Supplementary note: single substitutions in a helical minibinder against a bacterial helix-turn-helix protein

Target, a helix-turn-helix protein from Bacteria (possibly one domain of a longer chain): MTYSPWTYWPIYANHNSTMRNDLCTIARFVLKKQRALLKISQEDLADRCQLDRTYISGFERGVRNISLNSLDKIIHGLGLTYEDFFNLCLQDFEENK
Starting binder, a 91-residue minibinder: DDDADEDFVEAVDALFSLPEKEFEELLEAFKKSVRSKKFKEVAEAFLEYLREMRRKKLKEKFKEFVKKPGALAILFIFYLFLLYRRRKRNQ

Modelled complex:
């Protein structure tokens, strides 16, 4: 077995980037953009997700991180499949390296 | 209020606990999800590493190792876990 994931990670890791590449930041950017594209309010999204509007607002402003359960609800509230969400995150990661 | 580290630990525990058949089905679903040619090779490398670490029962080393390369490995793990949770809900 000569295959190693470390051979490929440095190509996609941005050691000197001023951009933040943590999952929560990527998810925030992707999901906020999708809400804007759908032209729905934070309150409408909160209703769809059965979350408080202040939770959505806090997440989008970056003043709170989000649990996986809440992320799941937001993905579905925006009408995205997990595949859609995943590939949007990859695209964002590529564009912001 | 936000337990991203606990979610990460739970995700890795699930990936190492799955029966072999379910594990391979999950990895196949992951591979089919990658639309970007740029990330297909990186995704394949990650999955082969995960298979190796699981086969060798090196869960704690896997956790430490994947945190070092940054957000991409974490994204892959959480996406695998999202797929895992969907399959569990459909059972």
């Amino acid at each position: 077995m000569t295959y190693s994931p470390w051979t490929y990670w440095p190509i996609y890791a941005n050691h000197n980037s001023t951009m933040r590449n943590d999952l929560c930041t990527i998810a925030r950017f992707v999901l906020k953009k999708q809400r804007a594209l759908l032209k729905i309010s934070q309150e409408d999204l909160a209703d769809r997700c059965q979350l408080d509007r202040t939770y959505i607002s806090g997440f989008e402003r970056g003043v709170r991180n989000i649990s996986l359960n809440s992320l799941d609800k937001i993905i579905h509230g925006l009408g995205l499949t997990y595949e859609d969400f995943f590939n949007l995150c990859l695209q964002d990661f590529e564009e912001n390296k | 209020d936000d337990d991203a580290d606990e979610d990460f630990v739970e995700a890795v525990d699930a990936l190492f606990s799955l029966p072999e058949k379910e594990f391979e089905e999950l990895l196949e679903a992951f591979k089919k999800s990658v639309r970007s040619k740029k990330f297909k090779e990186v995704a394949e490398a990650f999955l082969e590493y995960l298979r190796e670490m699981r086969r060798k029962k090196l869960k704690e080393k896997f956790k430490e190792f994947v945190k070092k390369p940054g957000a991409l490995a974490i994204l892959f793990i959480f996406y695998l876990f999202l797929l895992y949770r969907r399959r569990k809900r459909n059972q």

Helix-turn-helix proteins commonly bind DNA. The site studied here was largely helical and combined two kinds of surface. One was greasy and rich in aromatic side chains, with target residues Trp6, Trp9, Tyr12, Leu23, Leu68, Phe86, Leu90 and Phe93. The other was acidic, with target Asp72, Glu83, Asp84 and Glu94 around its margin. In the starting model, binder helix 5 supplied most of the contacts, from Ala71 to Arg89, while helix 3 lay against target Trp9, Tyr12 and Phe93. Binder loops and helices 1 and 2 reached the edges of the site.

Structures and outcomes alike were computed, the latter from a model's own scoring of the interface, and nothing was measured. Each mutant was compared with the best design up to that point, called the reference, which at first was the starting binder.

The first mutant carried L75D, a substitution in binder helix 5. In our computational screen, L75D was predicted to weaken binding, and the reference was kept. Leu75 had rested against target Phe86 and Cys89, whereas Asp75 made only marginal contact with target Asp22, Leu23, Ile26 and Phe86. A likely reason is that a charged carboxylate is poorly suited to so greasy a pocket.

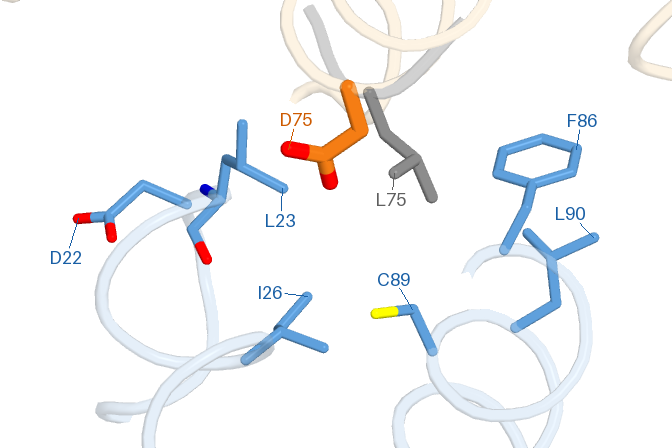
Close-up of L75D, with the old side chain in gray, the new one in orange and target residues, including Leu23, Phe86 and Cys89, in blue. In every panel, a dashed line is a polar contact in that particular model; the text goes by what most predictions agree on, which may be fewer bonds.

The next mutant carried F39H, in binder helix 3. The affinity of the F39H variant, set against the reference, was predicted to come out about even, so the reference stayed. Phe39 had touched target Leu90, Phe93 and Glu94; His39 kept only Leu90. Binder Lys38 gained a salt bridge with target Glu94, which may have offset the smaller contact.

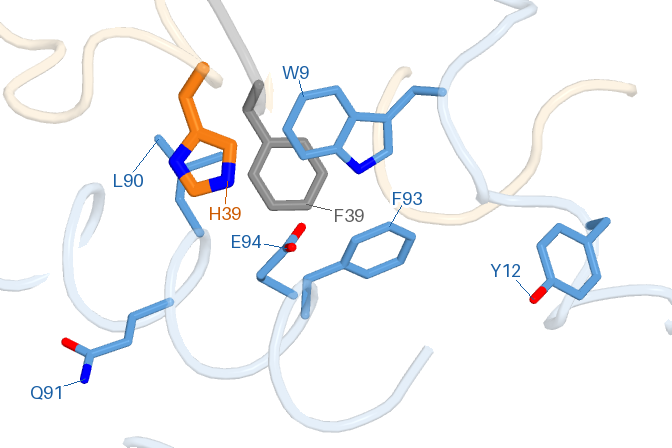
Close-up of F39H, with target Leu90, Phe93 and Glu94 among the residues drawn.

A73R placed a long, charged side chain in binder helix 5. Carrying A73R, the binder was, in relation to the reference, predicted to be severely impaired in binding, and the substitution was dropped. Ala73 had sat against target Trp9; with Arg73 the model no longer placed the binder with confidence. Arginine was probably too bulky and too polar for a spot filled by a methyl group.

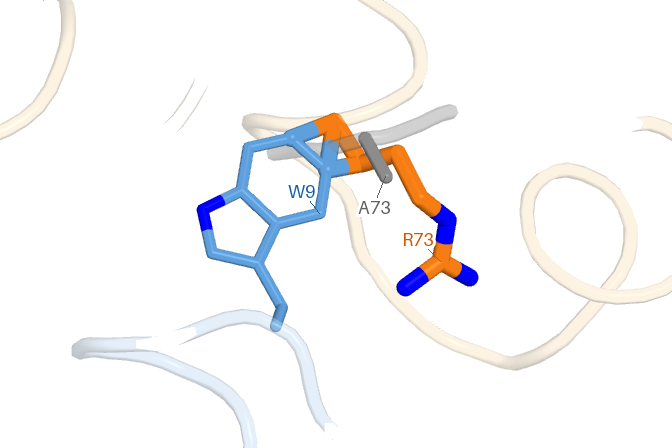
Close-up of A73R, with target Trp9 drawn.

F76R, also in binder helix 5, was tried next. In our computational screen, F76R was predicted to weaken binding greatly, and the reference did not change. Phe76 had bridged target Trp9 and Phe86. The model gave no reliable placement for the Arg76 mutant, plausibly because a charge had replaced an aromatic ring in a greasy part of the interface.

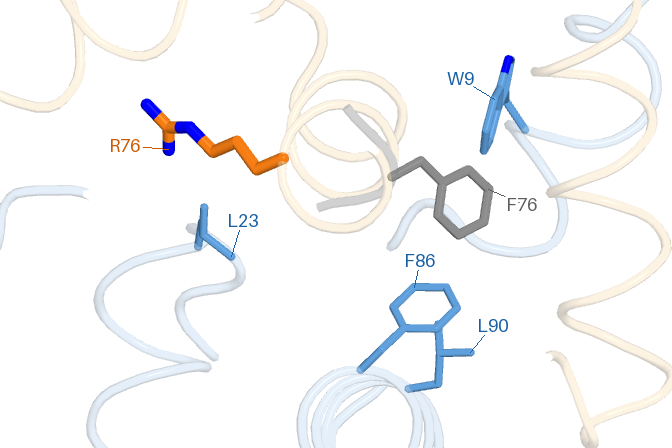
Close-up of F76R, the variant laid onto the earlier design's pose, with target Trp9, Leu23, Phe86 and Leu90 drawn.

R89I lay towards the far end of binder helix 5. The affinity of the R89I variant, set against the reference, was predicted to come out behind, and the reference was retained. Arg89 had formed a salt bridge with target Asp72 and a hydrogen bond to target Tyr82. Ile89 held no lasting contact with the target. Isoleucine can make neither of those polar interactions, which probably accounts for the loss.

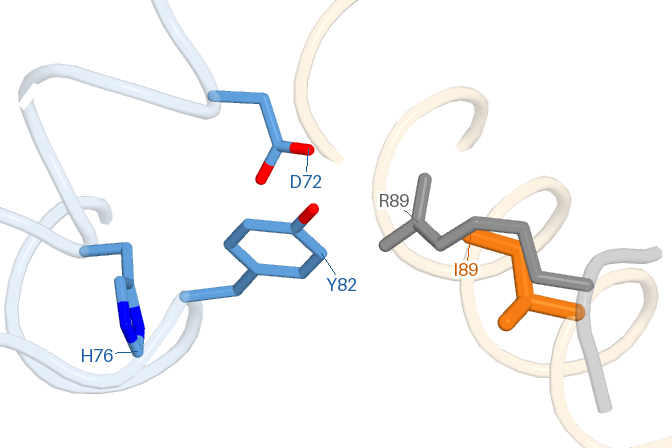
Close-up of R89I, with target Asp72, His76 and Tyr82 drawn.

D2P changed the binder's N-terminal loop. Carrying D2P, the binder was, in relation to the reference, predicted to be improved in binding, and it became the new reference. This was not foreshadowed by the contacts. The Asp2 side chain had hydrogen-bonded to the backbone of target Ile66 and lain against Asn65 and Ile66, while Pro2 held no steady contact. Binder Phe78 gained Leu71, Ile75 and Phe85 of the target, but contacts from binder Ser33, Val42 and Ala45 were lost. Proline's rigidity may have suited the loop, though the model does not show this.

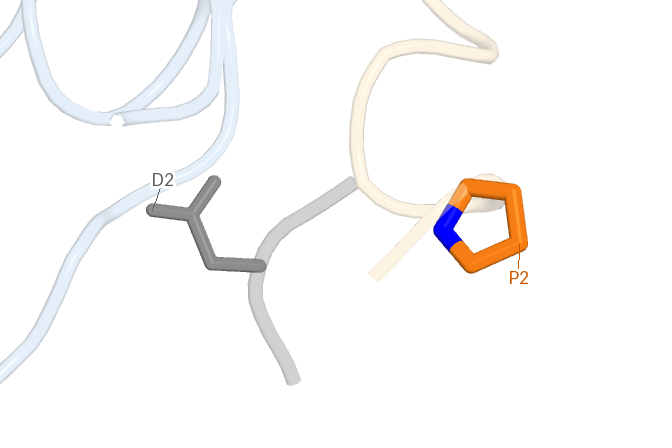
Close-up of D2P, the old binder laid onto the new pose, with no target residue close enough to be drawn.

A45N, in binder helix 3, was tested on the D2P reference. In our computational screen, A45N was predicted to weaken binding, and the D2P design remained the reference. Ala45 had no steady target contact in that model, whereas Asn45 reached target Pro5. Binder Ser36 also gained a hydrogen bond to target Glu94. The added contacts therefore do not explain the result; the cost of burying a polar amide beside proline is one possibility.

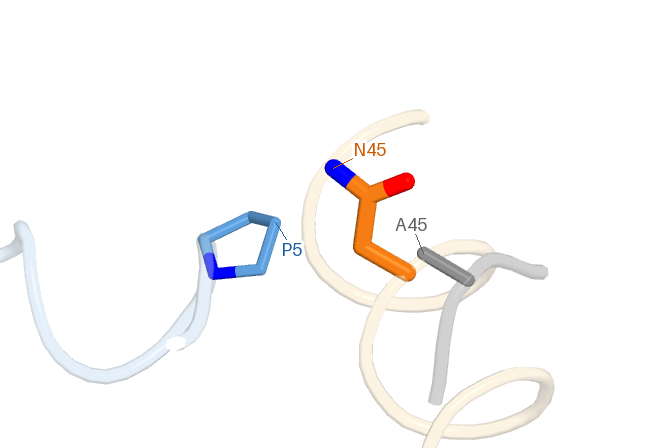
Close-up of A45N in the D2P background, with target Pro5 drawn.

L82I exchanged one aliphatic side chain for its isomer in binder helix 5. The affinity of the L82I variant, set against the reference, was predicted to come out behind, and the substitution was not kept. Leu82 had touched target Asp72 and Tyr82; Ile82 kept only Tyr82. Size and polarity were essentially unchanged, so the difference in side-chain shape is the likelier cause. Contacts from binder Ile74 and Phe78 were lost as well.

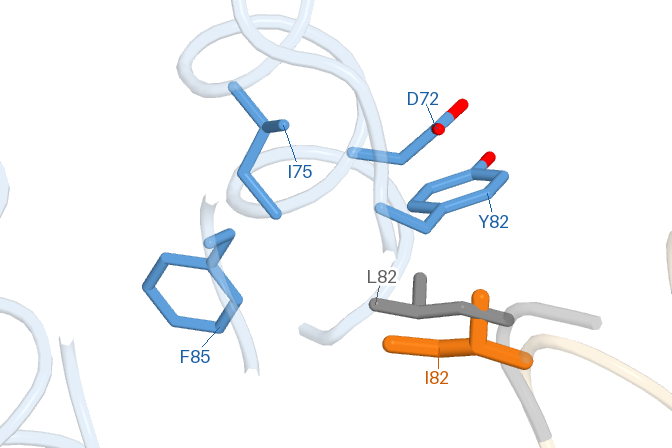
Close-up of L82I, with target Asp72, Ile75, Tyr82 and Phe85 drawn.

P69S altered binder helix 4. Carrying P69S, the binder was, in relation to the reference, predicted to be improved in binding, and it became the reference, now with both D2P and P69S. Residue 69 itself explains little, since proline and serine alike only grazed target Ala13. Elsewhere, binder Ser36 gained a hydrogen bond to target Glu94, Val42 met Trp9 and Leu82 met Leu68, while Phe78 lost Leu71, Ile75 and Phe85. Whether these shifts caused the gain is unclear.

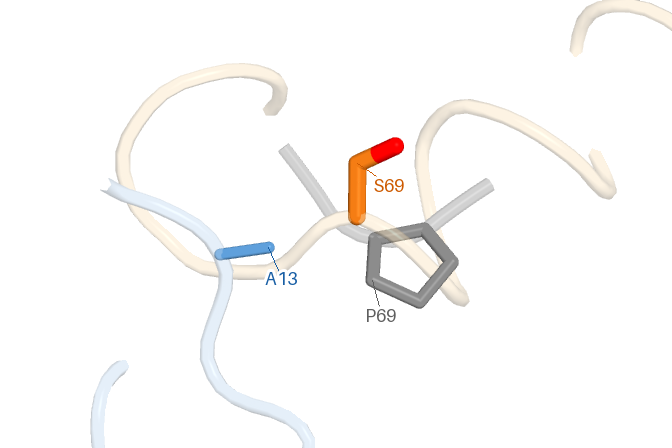
Close-up of P69S, with target Ala13 drawn.

F30W enlarged an aromatic side chain in binder helix 2. In our computational screen, F30W was predicted to weaken binding greatly, and the reference was unchanged. Both Phe30 and Trp30 lay against target Phe86, so the listed contact does not account for the drop. The larger indole may have been hard to accommodate. Binder Phe65 also lost its contact with target Trp9.

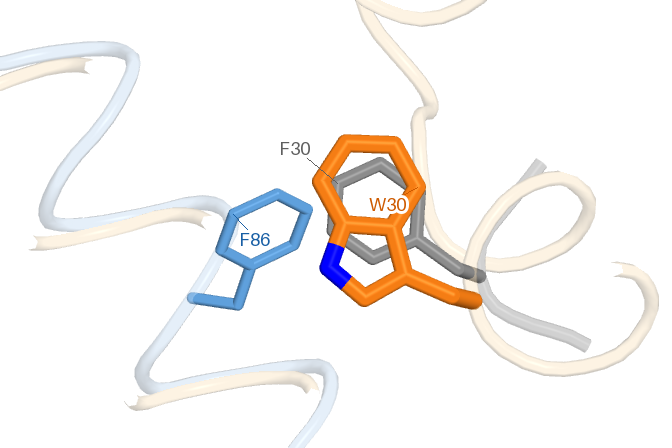
Close-up of F30W, with target Phe86 drawn.

F65T removed an aromatic ring from binder helix 4. The affinity of the F65T variant, set against the reference, was predicted to come out about even, and the reference was kept. Phe65 had touched target Trp6 and Trp9; Thr65 retained Trp6 alone. The model thus appeared to place little weight on the contact with Trp9 from this position.

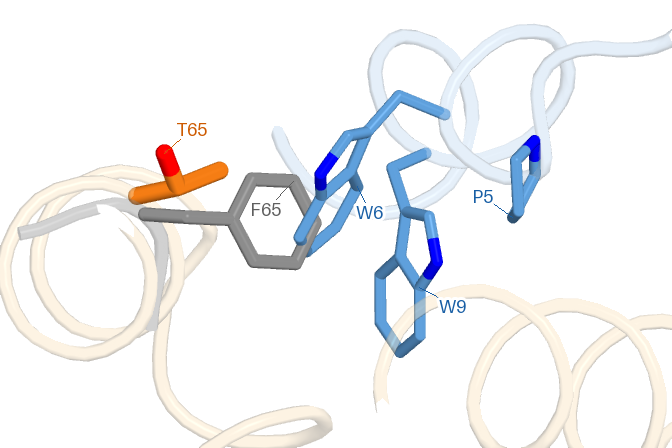
Close-up of F65T, with target Pro5, Trp6 and Trp9 drawn.

A45N was then examined again, this time on the reference carrying D2P and P69S. Carrying A45N, the binder was, in relation to this reference, predicted to be about unchanged in binding, and the substitution was not adopted. Here Ala45 did touch target Pro5, and Asn45 moved to target Tyr8. One modest contact replaced another, which fits the even result. The earlier, poorer outcome suggests that the effect depends on background.

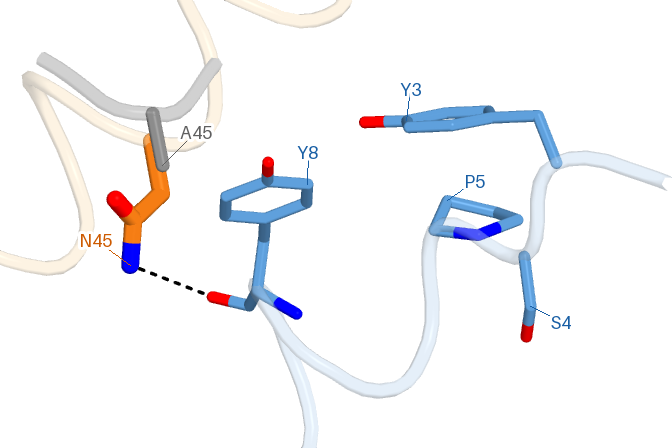
Close-up of A45N in the D2P and P69S background, with target Tyr3, Ser4, Pro5 and Tyr8 drawn.

R85E reversed a charge in binder helix 5. In our computational screen, R85E was predicted to weaken binding greatly, and the reference stood. Arg85 had made a hydrogen bond to target Asn69 and a salt bridge with target Asp72; Glu85 kept neither. Repulsion between two negative charges is a probable cause. Neighboring binder residues Arg86 and Arg89 also lost polar contacts, with target Glu83 and Tyr82 respectively.

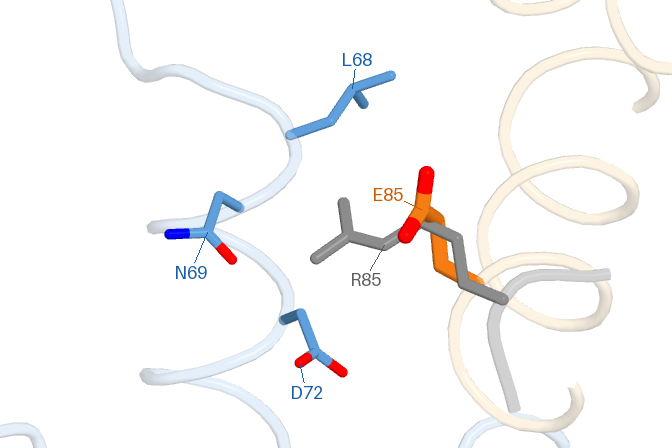
Close-up of R85E, with target Leu68, Asn69 and Asp72 drawn.

F81Y added a hydroxyl group in binder helix 5. The affinity of the F81Y variant, set against the reference, was predicted to come out about even, and Phe81 was retained. Phenylalanine and tyrosine both rested against target Leu68. The aromatic ring was preserved, which probably explains the small effect.

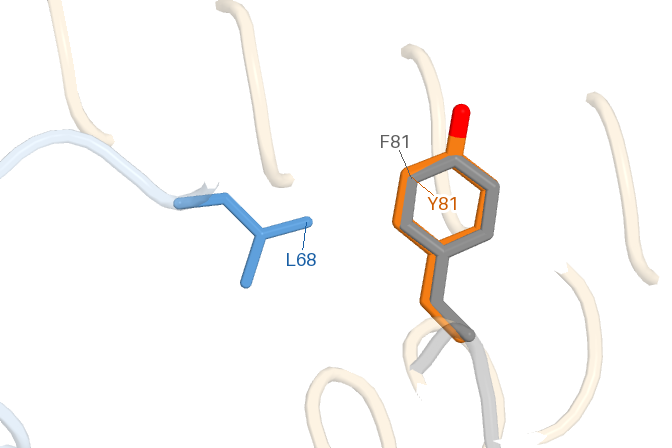
Close-up of F81Y, with target Leu68 drawn.

F65E returned to helix 4 of the binder with a charged residue. Carrying F65E, the binder was, in relation to the reference, predicted to be about unchanged in binding, and the reference stayed in place. Phe65 had met target Trp6 and Trp9, while Glu65 only brushed Trp6. As with threonine, losing the ring cost little, suggesting that this position is peripheral.

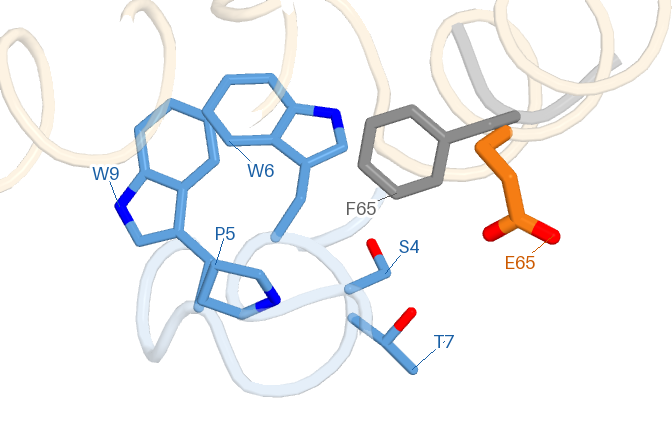
Close-up of F65E, with target Trp6 and Trp9 among the residues drawn.

E48P introduced proline into binder helix 3. In our computational screen, E48P was predicted to leave binding about unchanged, and it was not carried forward. Neither Glu48 nor Pro48 had a steady target contact, consistent with the small effect. Proline commonly disturbs helices, however, and an even interface prediction does not show that the binder would fold equally well.

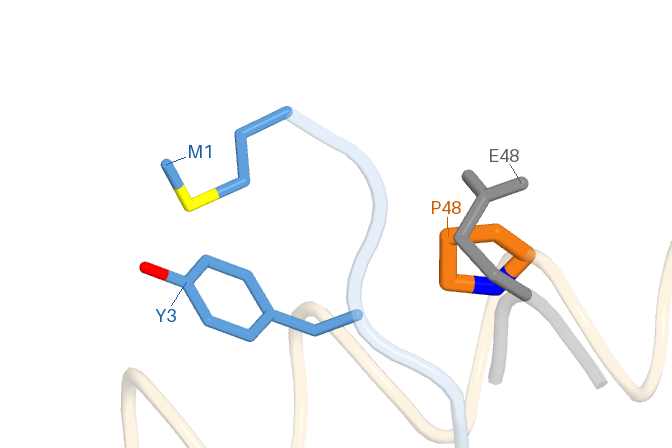
Close-up of E48P, with target Met1 and Tyr3 drawn.

D7Q neutralized a charge in binder helix 1. The affinity of the D7Q variant, set against the reference, was predicted to come out behind, and Asp7 was kept. Both side chains hydrogen-bonded to the backbone of target Leu68 and lay against that residue, so the local contacts do not explain the result. The lost negative charge may matter. Contacts from binder Val42, Ala71 and Leu82 also disappeared.

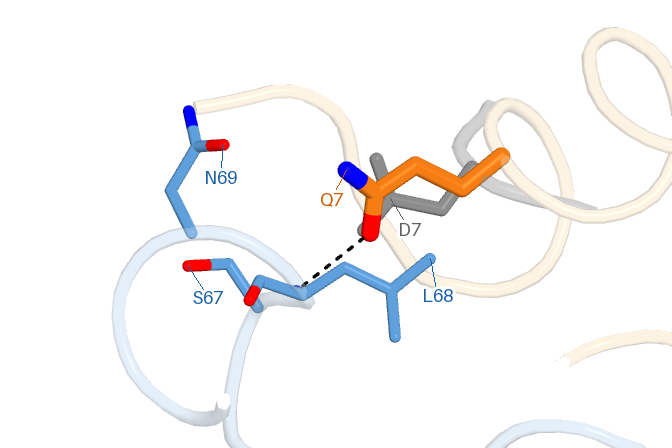
Close-up of D7Q, with target Ser67, Leu68 and Asn69 drawn.

R35L replaced a charged residue in a binder loop. Carrying R35L, the binder was, in relation to the reference, predicted to be about unchanged in binding, and the reference was kept. Arg35 had formed a salt bridge with target Asp84, which Leu35 could not. Both residues touched target Asn87 and hydrogen-bonded to it through the binder backbone, and this shared anchor may explain the tolerance.

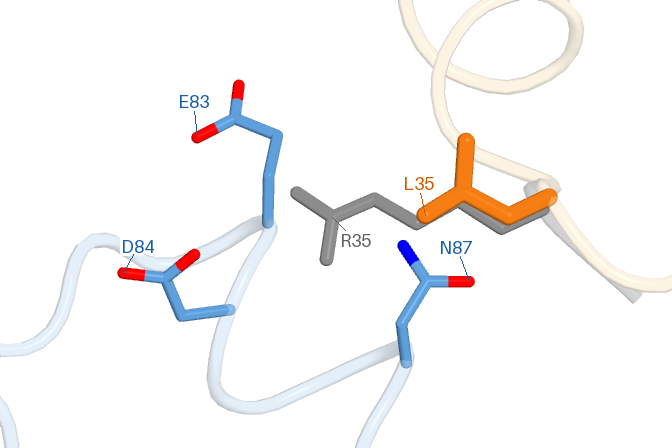
Close-up of R35L, with target Glu83, Asp84 and Asn87 drawn.

D1H changed the first residue of the binder. In our computational screen, D1H was predicted to leave binding about unchanged, and the reference was not replaced. Asp1 and His1 each made only slight contact with target Asn65, so a small effect is unsurprising.

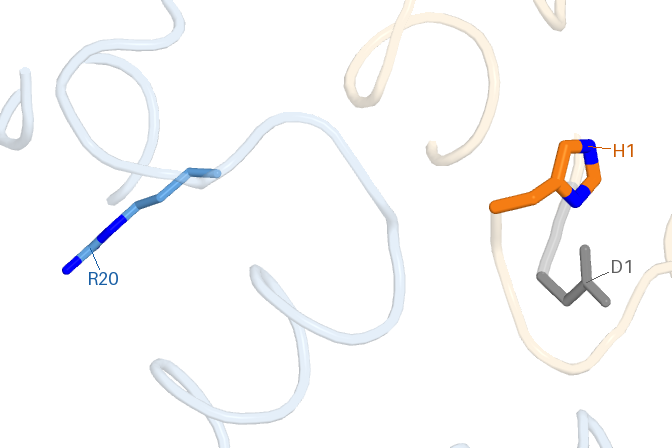
Close-up of D1H, with target Arg20 drawn.

The best design overall was therefore the starting binder with D2P and P69S, and it was predicted to bind far better than the start.

Best design: DPDADEDFVEAVDALFSLPEKEFEELLEAFKKSVRSKKFKEVAEAFLEYLREMRRKKLKEKFKEFVKKSGALAILFIFYLFLLYRRRKRNQ

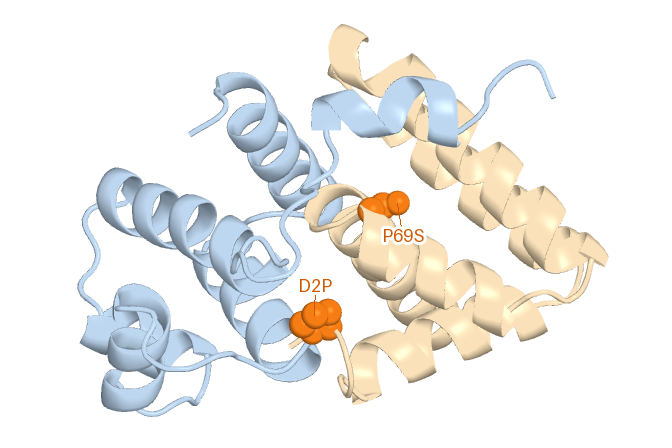
The whole complex of the best design, with the target in pale blue, the binder in pale orange and the side chains that differ from the start as orange spheres.

Taken together, the predictions favored a binder that meets this target with a greasy helix 5 flanked by positive charge. Within that helix, position 75 called for a hydrophobic side chain rather than aspartate, facing target Phe86 and Cys89. Position 76 favored phenylalanine over arginine between target Trp9 and Phe86, and position 73 favored small alanine over arginine against Trp9. At position 82, leucine was preferred to isoleucine, and at 81 either phenylalanine or tyrosine served against target Leu68. Arginines at 85 and 89 answered target Asp72; reversing the charge at 85 was predicted to be especially costly, and a greasy residue at 89 was also disfavored.

Outside helix 5, the predictions favored phenylalanine over tryptophan at 30 and aspartate over glutamine at 7. Positions 1, 35, 39, 48 and 65 tolerated the substitutions tried, although tolerance in a model is not evidence of improvement. Asparagine at 45 was unfavorable in one background and neutral in another, so it offers no clear rule. The gains from proline at 2 and serine at 69 were each seen in a single mutant, without a clear explanation in the contacts, and are better treated as particular to this binder than as general rules. Other contacts, such as those of binder Leu72 with target Trp9, Tyr12 and Phe93, look substantial in the model but were not tested. For this target, the main things to avoid are charge in the aromatic pocket, bulk where the binder sits close, and negative charge facing Asp72.